Designing a minibinder for a DUF4352 protein from Mumia

The surface this binder covers takes in an exposed strand of the target, the loop that follows it, and a neighbouring helical segment that runs into a glycine-rich loop. The target is a DUF4352 domain-containing protein from Mumia, and the binder is a 73-residue miniprotein. All structures and outcomes here are computed, not measured, and real binding may differ.

Target sequence: MYGIDLSVAGSMVRRTVDGRRPSPNHVFVVADVEVTNRDDIPVAMSRVPAVFLAADGSQHEPAVPALWPDEEVVVGPHATETVKVLFDVARTKAAGGAVRIVRGNGPTGRRLHLAS

Starting binder: QEYSLLNMFRRDGRRMAVIAYRGRFYQLDLDAKIATPIPDADKALDIALAPEDLDGYDEDNYNFDFSASDFFQ

In silico complex, binder last:
């Protein structure tokens, strides 16, 4: 198994992010995800396989666009970058949840690959 | 003994956090090591999302690493 290690370093709630507003009656959950590229080539990404798992067990996908401040990040060979991943979550779901990395089944679901 | 962080911020120079822990919400004074219960999720979010603290005051501390055992025995 090659490529990318992902780790959630933390998350916090926000009303806005740099003037970007969530949907009505929602808040942003902003997660810091550490991305380590273990390969010898750069990886560009516009998504992270993460969900916000609310306290009631519901899962919420990242906002679109998901990354901030740039919609795409490039992680150099053998580098680690922290990216911010935004979740646009109903206020009633936001407290007491957690951000989790989603593991895919089989090889194609476990790595971030870019054809560049 | 994990907690779920809602936010961290400074208030009057004190480091504060709002967390969910074992099904309940708390405001933490991280300097004094005091946990104050918050009655429900809506109030917890109101405290965590105080406007002046979030946009101009709140410092991102995603490497914050306090233990629940510092506050709960």
């Amino acid at each position: 198994m090659y490529g990318i290690d992902l780790s959630v370093a933390g998350s916090m709630v926000r009303r806005t992010v740099d003037g970007r507003r969530p949907s009505p009656n929602h808040v942003f959950v902003v997660a810091d995800v550490e991305v380590t590229n273990r390969d010898d080539i750069p990886v560009a990404m516009s998504r992270v396989p993460a969900v916000f798992l609310a306290a009631d067990g519901s899962q919420h996908e990242p906002a679109v666009p998901a990354l901030w401040p740039d919609e795409e990040v490039v992680v150099g060979p053998h580098a680690t970058e922290t990216v911010k991943v935004l979740f646009d979550v109903a206020r009633t779901k936001a407290a007491g949840g957690a951000v989790r990395i989603v593991r895919g089944n089989g090889p194609t679901g476990r790595r971030l690959h870019l054809a560049s | 003994q994990e907690y779920s962080l809602l936010n961290m911020f400074r208030r009057d120079g004190r480091r504060m956090a709002v967390i969910a822990y074992r099904g309940r919400f708390y405001q933490l004074d991280l300097d004094a090591k005091i946990a104050t219960p918050i009655p429900d999720a809506d109030k917890a979010l109101d405290i965590a999302l105080a406007p002046e603290d979030l946009d101009g005051y709140d410092e991102d501390n995603y490497n914050f690493d306090f233990s629940a055992s510092d506050f709960f025995q």

At the start, the binder's first strand lies along the target's Met12, Val13 and Arg14, while its helix reaches from the target's Arg15 to Arg91 and Ala95. Each mutant is made from, and compared with, the best design so far, called the working design. Swaps always refer to the binder.

How is the predicted favourability of binding affected by L5Q, N7L and D46L? It goes down sharply. The binder's Leu5 and Asn7 had rested on the target's Met12, with Asn7 also hydrogen-bonding to Arg14, and the binder's Asp46 had formed a salt bridge with the target's Arg91. The mutant cannot be placed reliably. Leucine can replace neither polar interaction, though the three swaps cannot be judged separately.

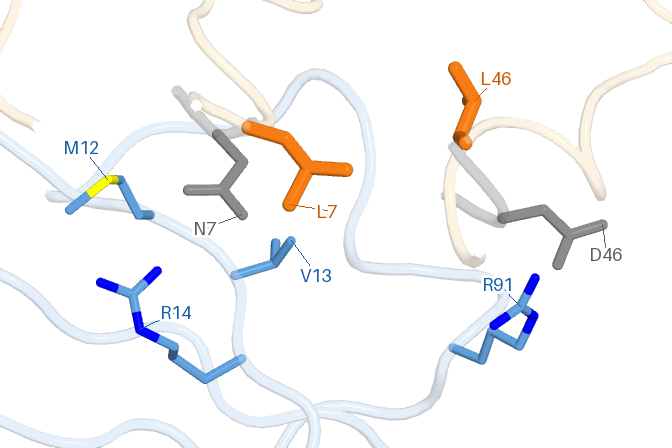
N7L and D46L near the target's Met12, Val13, Arg14 and Arg91, with old side chains gray, new ones orange and target residues blue. Only one of the repeated predictions is pictured each time, with dashes for its possible hydrogen bonds; some don't hold up in repeat predictions, and the text doesn't count them.

Is predicted binding lower or higher after F25Y? Lower. Either ring, on the binder's third strand, sits against the target's Ala95, and the binder's Leu45 even gains contact with the target's Ala94. The contacts do not explain the decline, though the added hydroxyl may suit this nonpolar spot poorly.

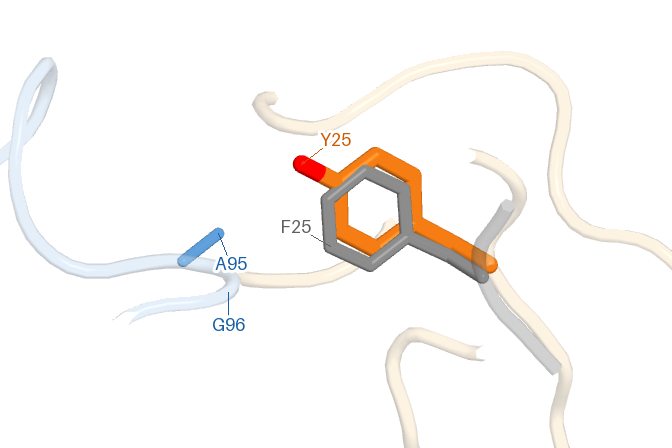
F25Y beside the target's Ala95 and Gly96.

What consequence does Y62N have for modelled binding? Binding becomes much stronger, and this mutant is now the working design. The binder's Tyr62, in a loop, only grazed the target's Asp32, and Asn62 makes no lasting contact. No new interaction at this position accounts for the gain; perhaps the smaller residue lets the loop settle more comfortably.

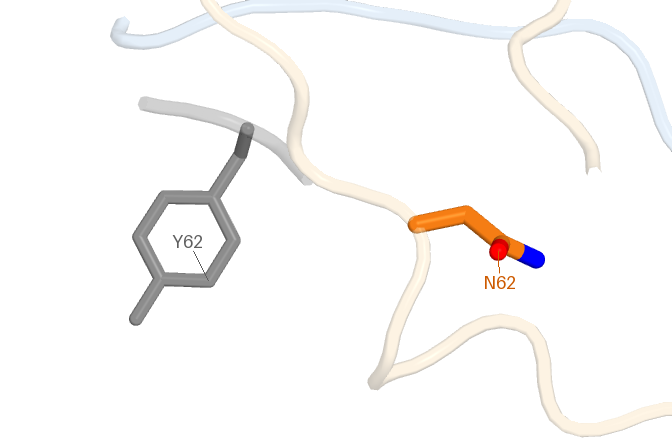
Y62N, with no target residue near enough to be drawn.

How do S4F, L6P and E59F affect the computed favourability of binding? It falls a long way, and the binder shifts. The binder's Ser4 had hydrogen-bonded to the backbone of the target's Gly97, whereas Phe4 lies against the target's Ala98 and Arg100. The binder's Leu6 had paired backbones with the target's Val13 and touched Ala95; proline, which lacks an amide hydrogen, bonds to the target's Ser11 instead. Phe59 gives up the salt bridge from the binder's Glu59 to the target's Arg14. Any of these could contribute.

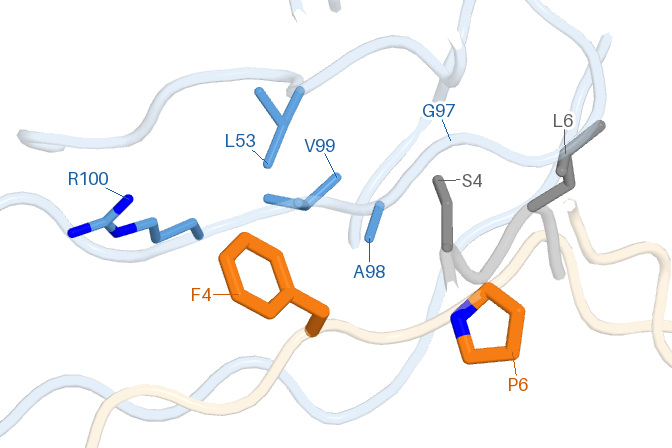
L6P and S4F with the target's Leu53, Gly97, Ala98, Val99 and Arg100.

Is binding expected to be lower or higher after S4K, L45K and Y57F? Far lower, with no dependable placement of the binder. The binder's Tyr57 had no lasting contact, but its Ser4 fitted against the target's Gly96 and Gly97, and its Leu45 against the target's Val13, Arg91 and Ala95. Lysine at 45 is a plausible culprit, since it would bring positive charge into a largely nonpolar site beside an arginine.

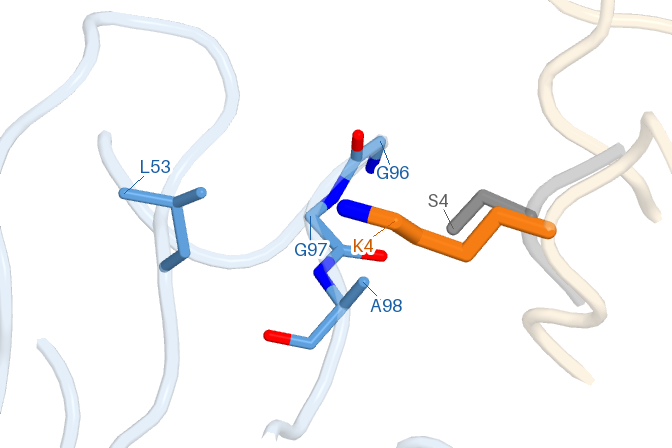
S4K near the target's Leu53, Gly96, Gly97 and Ala98.

What does L45G do to predicted binding? Binding becomes much weaker, and again the model finds no convincing arrangement. Glycine removes the side chain that spanned the target's Val13, Arg91 and Ala95, and it tends to loosen helices. This single swap suggests that the binder's Leu45 is a hydrophobic anchor, which also fits the lysine mutant.

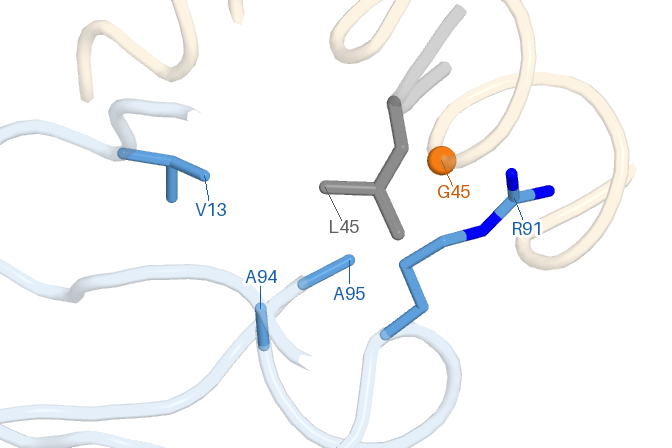
L45G among the target's Val13, Arg91, Ala94 and Ala95.

How does the modelled favourability of binding respond to E52D? It goes down. On the binder's helix, Glu52 lay against the target's Arg14 and Arg15 and hydrogen-bonded to the backbones of Arg15 and Thr16. Asp52 keeps all of this except the bond to Thr16. The charge is unchanged, so the shorter reach is the likely cause.

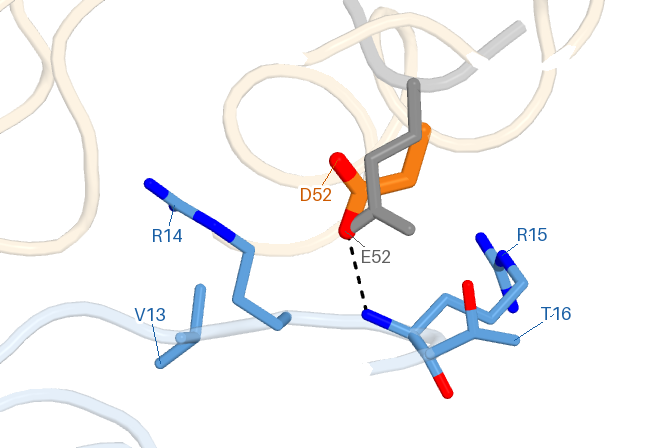
E52D beside the target's Val13, Arg14, Arg15 and Thr16.

Is computed binding lower or higher after M8Q, N63Y, D65S and A68L? Higher, and all four swaps enter the working design. The binder's Asn63 had no lasting contact, but Tyr63 lies on the target's Gly10, Met12 and Asp32, hydrogen-bonding to Asp32 and to the backbones of Gly10 and Ser11. The binder's Gln8 meets the target's Met12 more fully than Met8 did, while positions 65 and 68 stay clear. As the binder shifts, its Tyr57 reaches the target's Trp68 and its Glu52 loses contacts with the target's Arg14 and Arg15. The new tyrosine looks the likeliest contributor, but it is not tested alone.

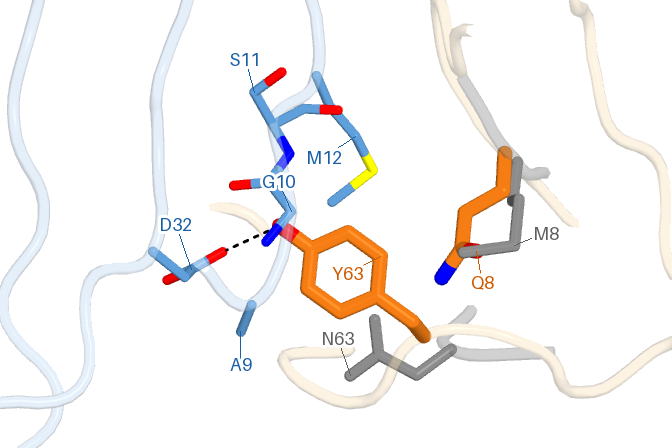
N63Y and M8Q with the target's Ala9, Gly10, Ser11, Met12 and Asp32.

What consequence is expected from L6A? Binding becomes much weaker. The binder's Ala6 keeps the backbone pairing with the target's Val13 but cannot reach Ala95 as leucine did. The binder's Tyr57 also leaves the target's Trp68. Strand pairing alone appears insufficient here without a sizeable hydrophobic side chain.

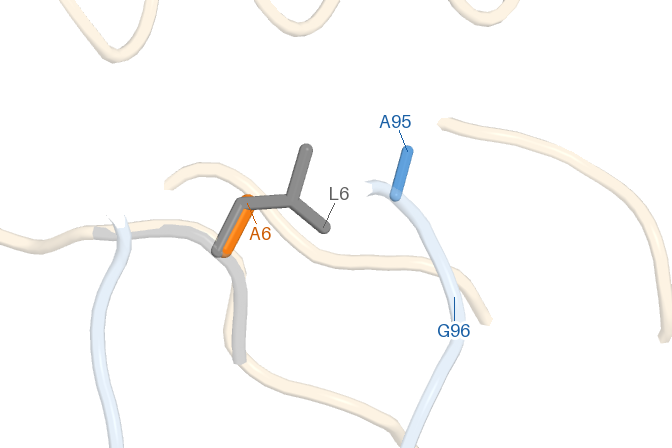
L6A near the target's Ala95 and Gly96.

How is the predicted favourability of binding affected by L5V, A41G and A50V? It goes down. The binder's Leu5 had covered the target's Met12, whereas the shorter Val5 merely brushes Ser11. The helix positions 41 and 50 have little or no contact either way. The binder's Ser4 also loses its hold on the target's Gly96 and Gly97, so a loosened first strand may be responsible, though both helix swaps could also destabilise the binder.

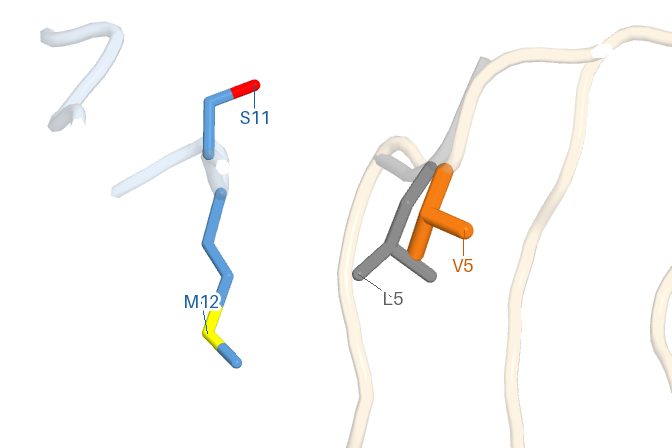
L5V beside the target's Ser11 and Met12.

Is modelled binding lower or higher after L5P, N62Y, Y63N and L68A? Much lower, with the binder displaced. The binder's Pro5 lets go of the target's Met12, and its Asn63 makes none of the tyrosine's contacts around the target's Gly10, Ser11 and Asp32. The binder's Tyr62 now touches Met12, but apparently cannot compensate; position 68 remains out of contact. Proline probably also disturbs the strand, whose Asn7 and Gln8 lose contacts.

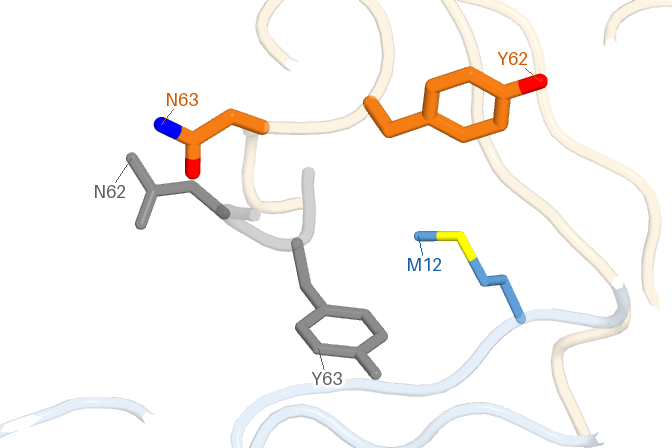
Y63N and N62Y with the target's Met12.

What follows for computed binding from D55E, D58N, N62Y and Y63N? Binding becomes weaker. The binder's Asp55 had hydrogen-bonded to the target's Thr16 and its Asp58 had formed a salt bridge with the target's Arg14; neither replacement keeps a lasting contact. The binder's Tyr63 contacts vanish again, and its Tyr62 only skims the target's Met12. Although the binder shifts and its Glu52 returns to the target's Arg14 and Arg15, a tyrosine at 62 seems a poor substitute for one at 63.

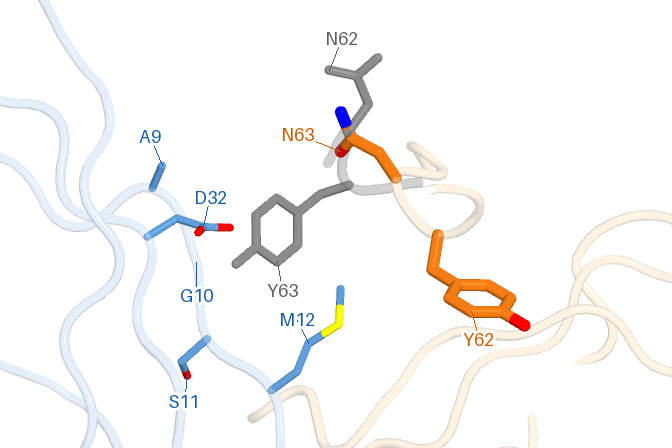
Y63N and N62Y near the target's Ala9, Gly10, Ser11, Met12 and Asp32.

How does A20L affect the expected favourability of binding? It goes down. On the binder's second strand, Leu20 makes only glancing contact with the target's Gly96, as alanine did. The binder's Asn7 gains a hydrogen bond to the backbone of the target's Val13, but its Leu6 comes off the target's Ala95. In this setting the larger residue may disturb its neighbours without adding useful contact.

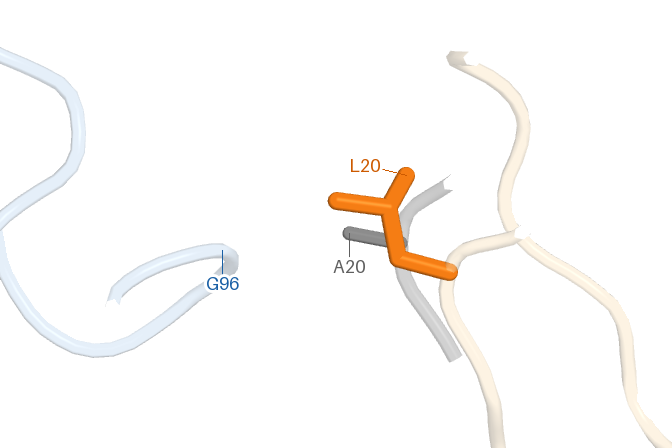
A20L beside the target's Gly96.

Is predicted binding lower or higher after A20L, A48E and L54A? Far lower, and the binder has no reliable position. The binder's Ala20 and Ala48 had lightly touched the target's Gly96 and Val13 respectively, and its Leu54 had leaned on the target's Arg14. Putting a charge near the valine and stripping cover from the arginine could both hurt, but their effects are not separated.

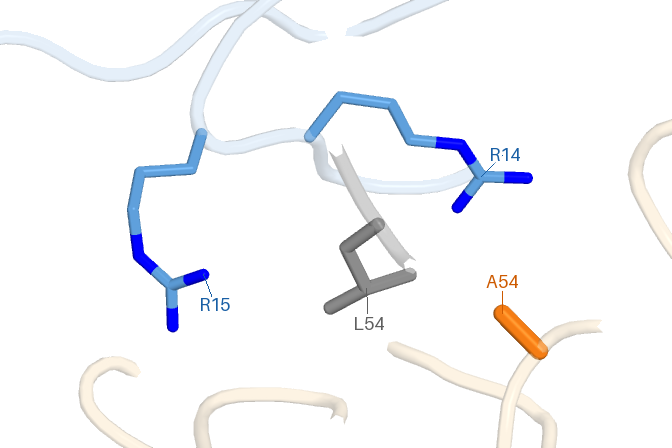
L54A near the target's Arg14 and Arg15.

What consequence do L5K, N7S, A20L and G56T have for modelled binding? Binding becomes weaker. The binder's Lys5 leaves the target's Met12, and its Ser7 hardly reaches that residue and lacks the asparagine's hydrogen bond to the target's Arg14. The binder's Thr56 loses glycine's faint contact with the target's loop from Thr16 to Asp18. The binder's Leu20 now rests on the target's Gly96 and its Tyr57 moves onto Met12, but the first strand's losses probably outweigh these gains.

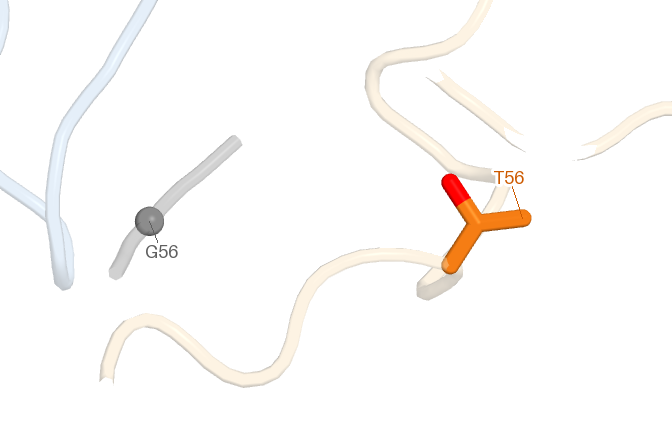
G56T, with no target residue close enough to appear.

How is the computed favourability of binding changed by A41G, D46T, L49F and Y63S? It drops steeply, leaving no trustworthy model of the complex. Threonine cannot keep the salt bridge from the binder's Asp46 to the target's Arg91. Phenylalanine may be too bulky where the binder's Leu49 fitted against the target's Val13, Arg14 and Arg15. Serine is too short to stand in for the binder's Tyr63, and glycine may weaken the helix. No one swap can be blamed.

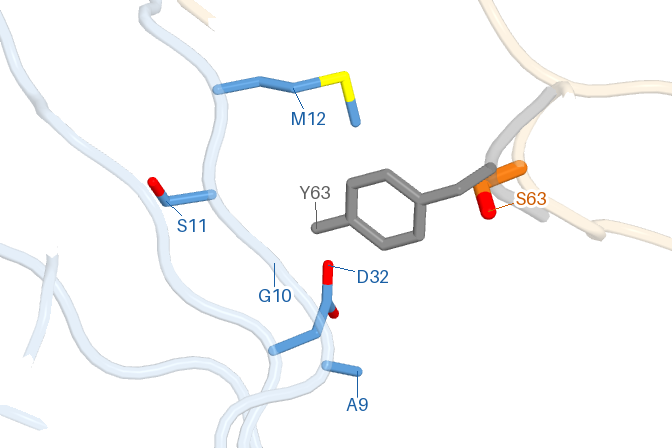
Y63S with the target's Ala9, Gly10, Ser11, Met12 and Asp32.

Is binding expected to be lower or higher after E2D, N7L, L54M and Y63R? Much lower, with the binder's placement uncertain. The binder's Glu2 had no lasting contact, but its Asn7 and Leu54 both engaged the target's Arg14. Arginine at 63 might seem a good partner for the target's Asp32, yet it lacks the ring that lay over Gly10 and Met12. With several changes at once, that explanation stays tentative.

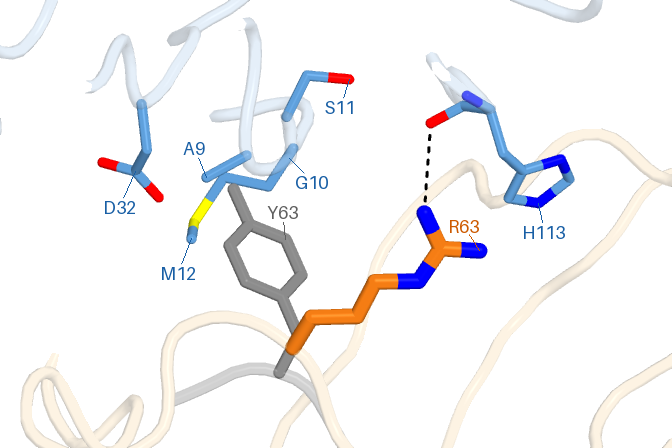
Y63R near the target's Gly10, Ser11, Met12, Asp32 and His113.

What do A20L, P51A and N61P do to predicted binding? Binding becomes stronger, and this mutant becomes the working design. The binder's Leu20 settles on the target's Gly96, and its Pro61 lies against the target's Met12, where Asn61 had only grazed Lys84. Position 51 stays out of contact, but removing a helical proline may help the neighbouring Glu52, which regains the target's Arg14, with a salt bridge, and the backbone of Arg15. The binder's Asn7 loses its bond to Arg14. Since A20L alone was unfavourable, the gain seems to depend on one or both companion swaps.

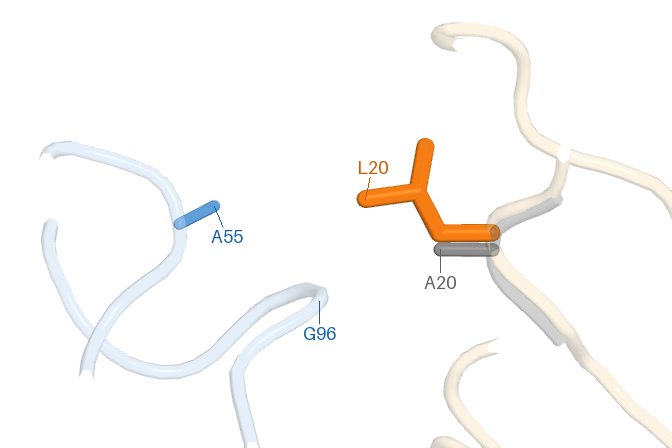
A20L near the target's Ala55 and Gly96.

This last mutant is the best overall, with a confidently modelled interface and predicted binding far better than the start. It carries M8Q, A20L, P51A, N61P, Y62N, N63Y, D65S and A68L.

Final binder: QEYSLLNQFRRDGRRMAVILYRGRFYQLDLDAKIATPIPDADKALDIALAAEDLDGYDEDPNYFSFSLSDFFQ

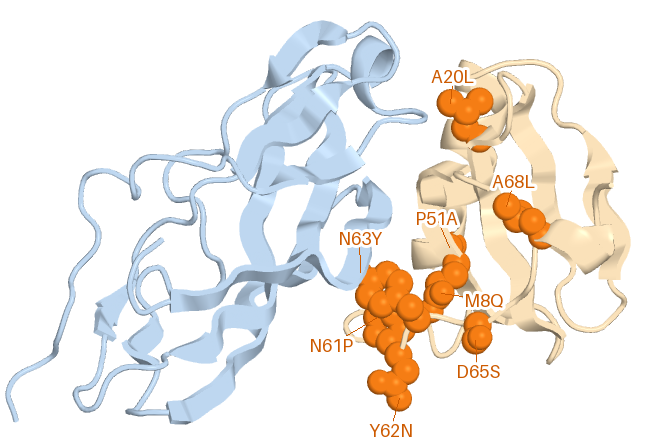
The whole final complex, with the target pale blue, the binder pale orange and side chains that differ from the start as orange spheres.

The predictions favour a binder with a hydrophobic centre over the target's Val13 and Ala95. Single swaps support leucine at binder positions 6 and 45, and phenylalanine over tyrosine at 25. The binder's Leu49 extends this patch, while its Ser4 fits the target's glycine-rich loop. Around the target's Met12, the better designs keep leucine at binder position 5, asparagine at 62, and a tyrosine at 63 that offers both ring contact and hydrogen bonds, though only position 62 is tested alone.

Around that centre, the predictions favour acidic partners for the target's positive charges: the binder's Asp42 and Asp46 for Arg91, Glu52 and Glu59 for Arg14, Asp53 for Arg15, and Asp60 for Lys84. At position 52, glutamate's longer reach is preferred to aspartate's. They argue against shrinking the leucine anchors and, less directly, against prolines in the first strand, charge in the hydrophobic centre, and removing the acids that face the target's arginines.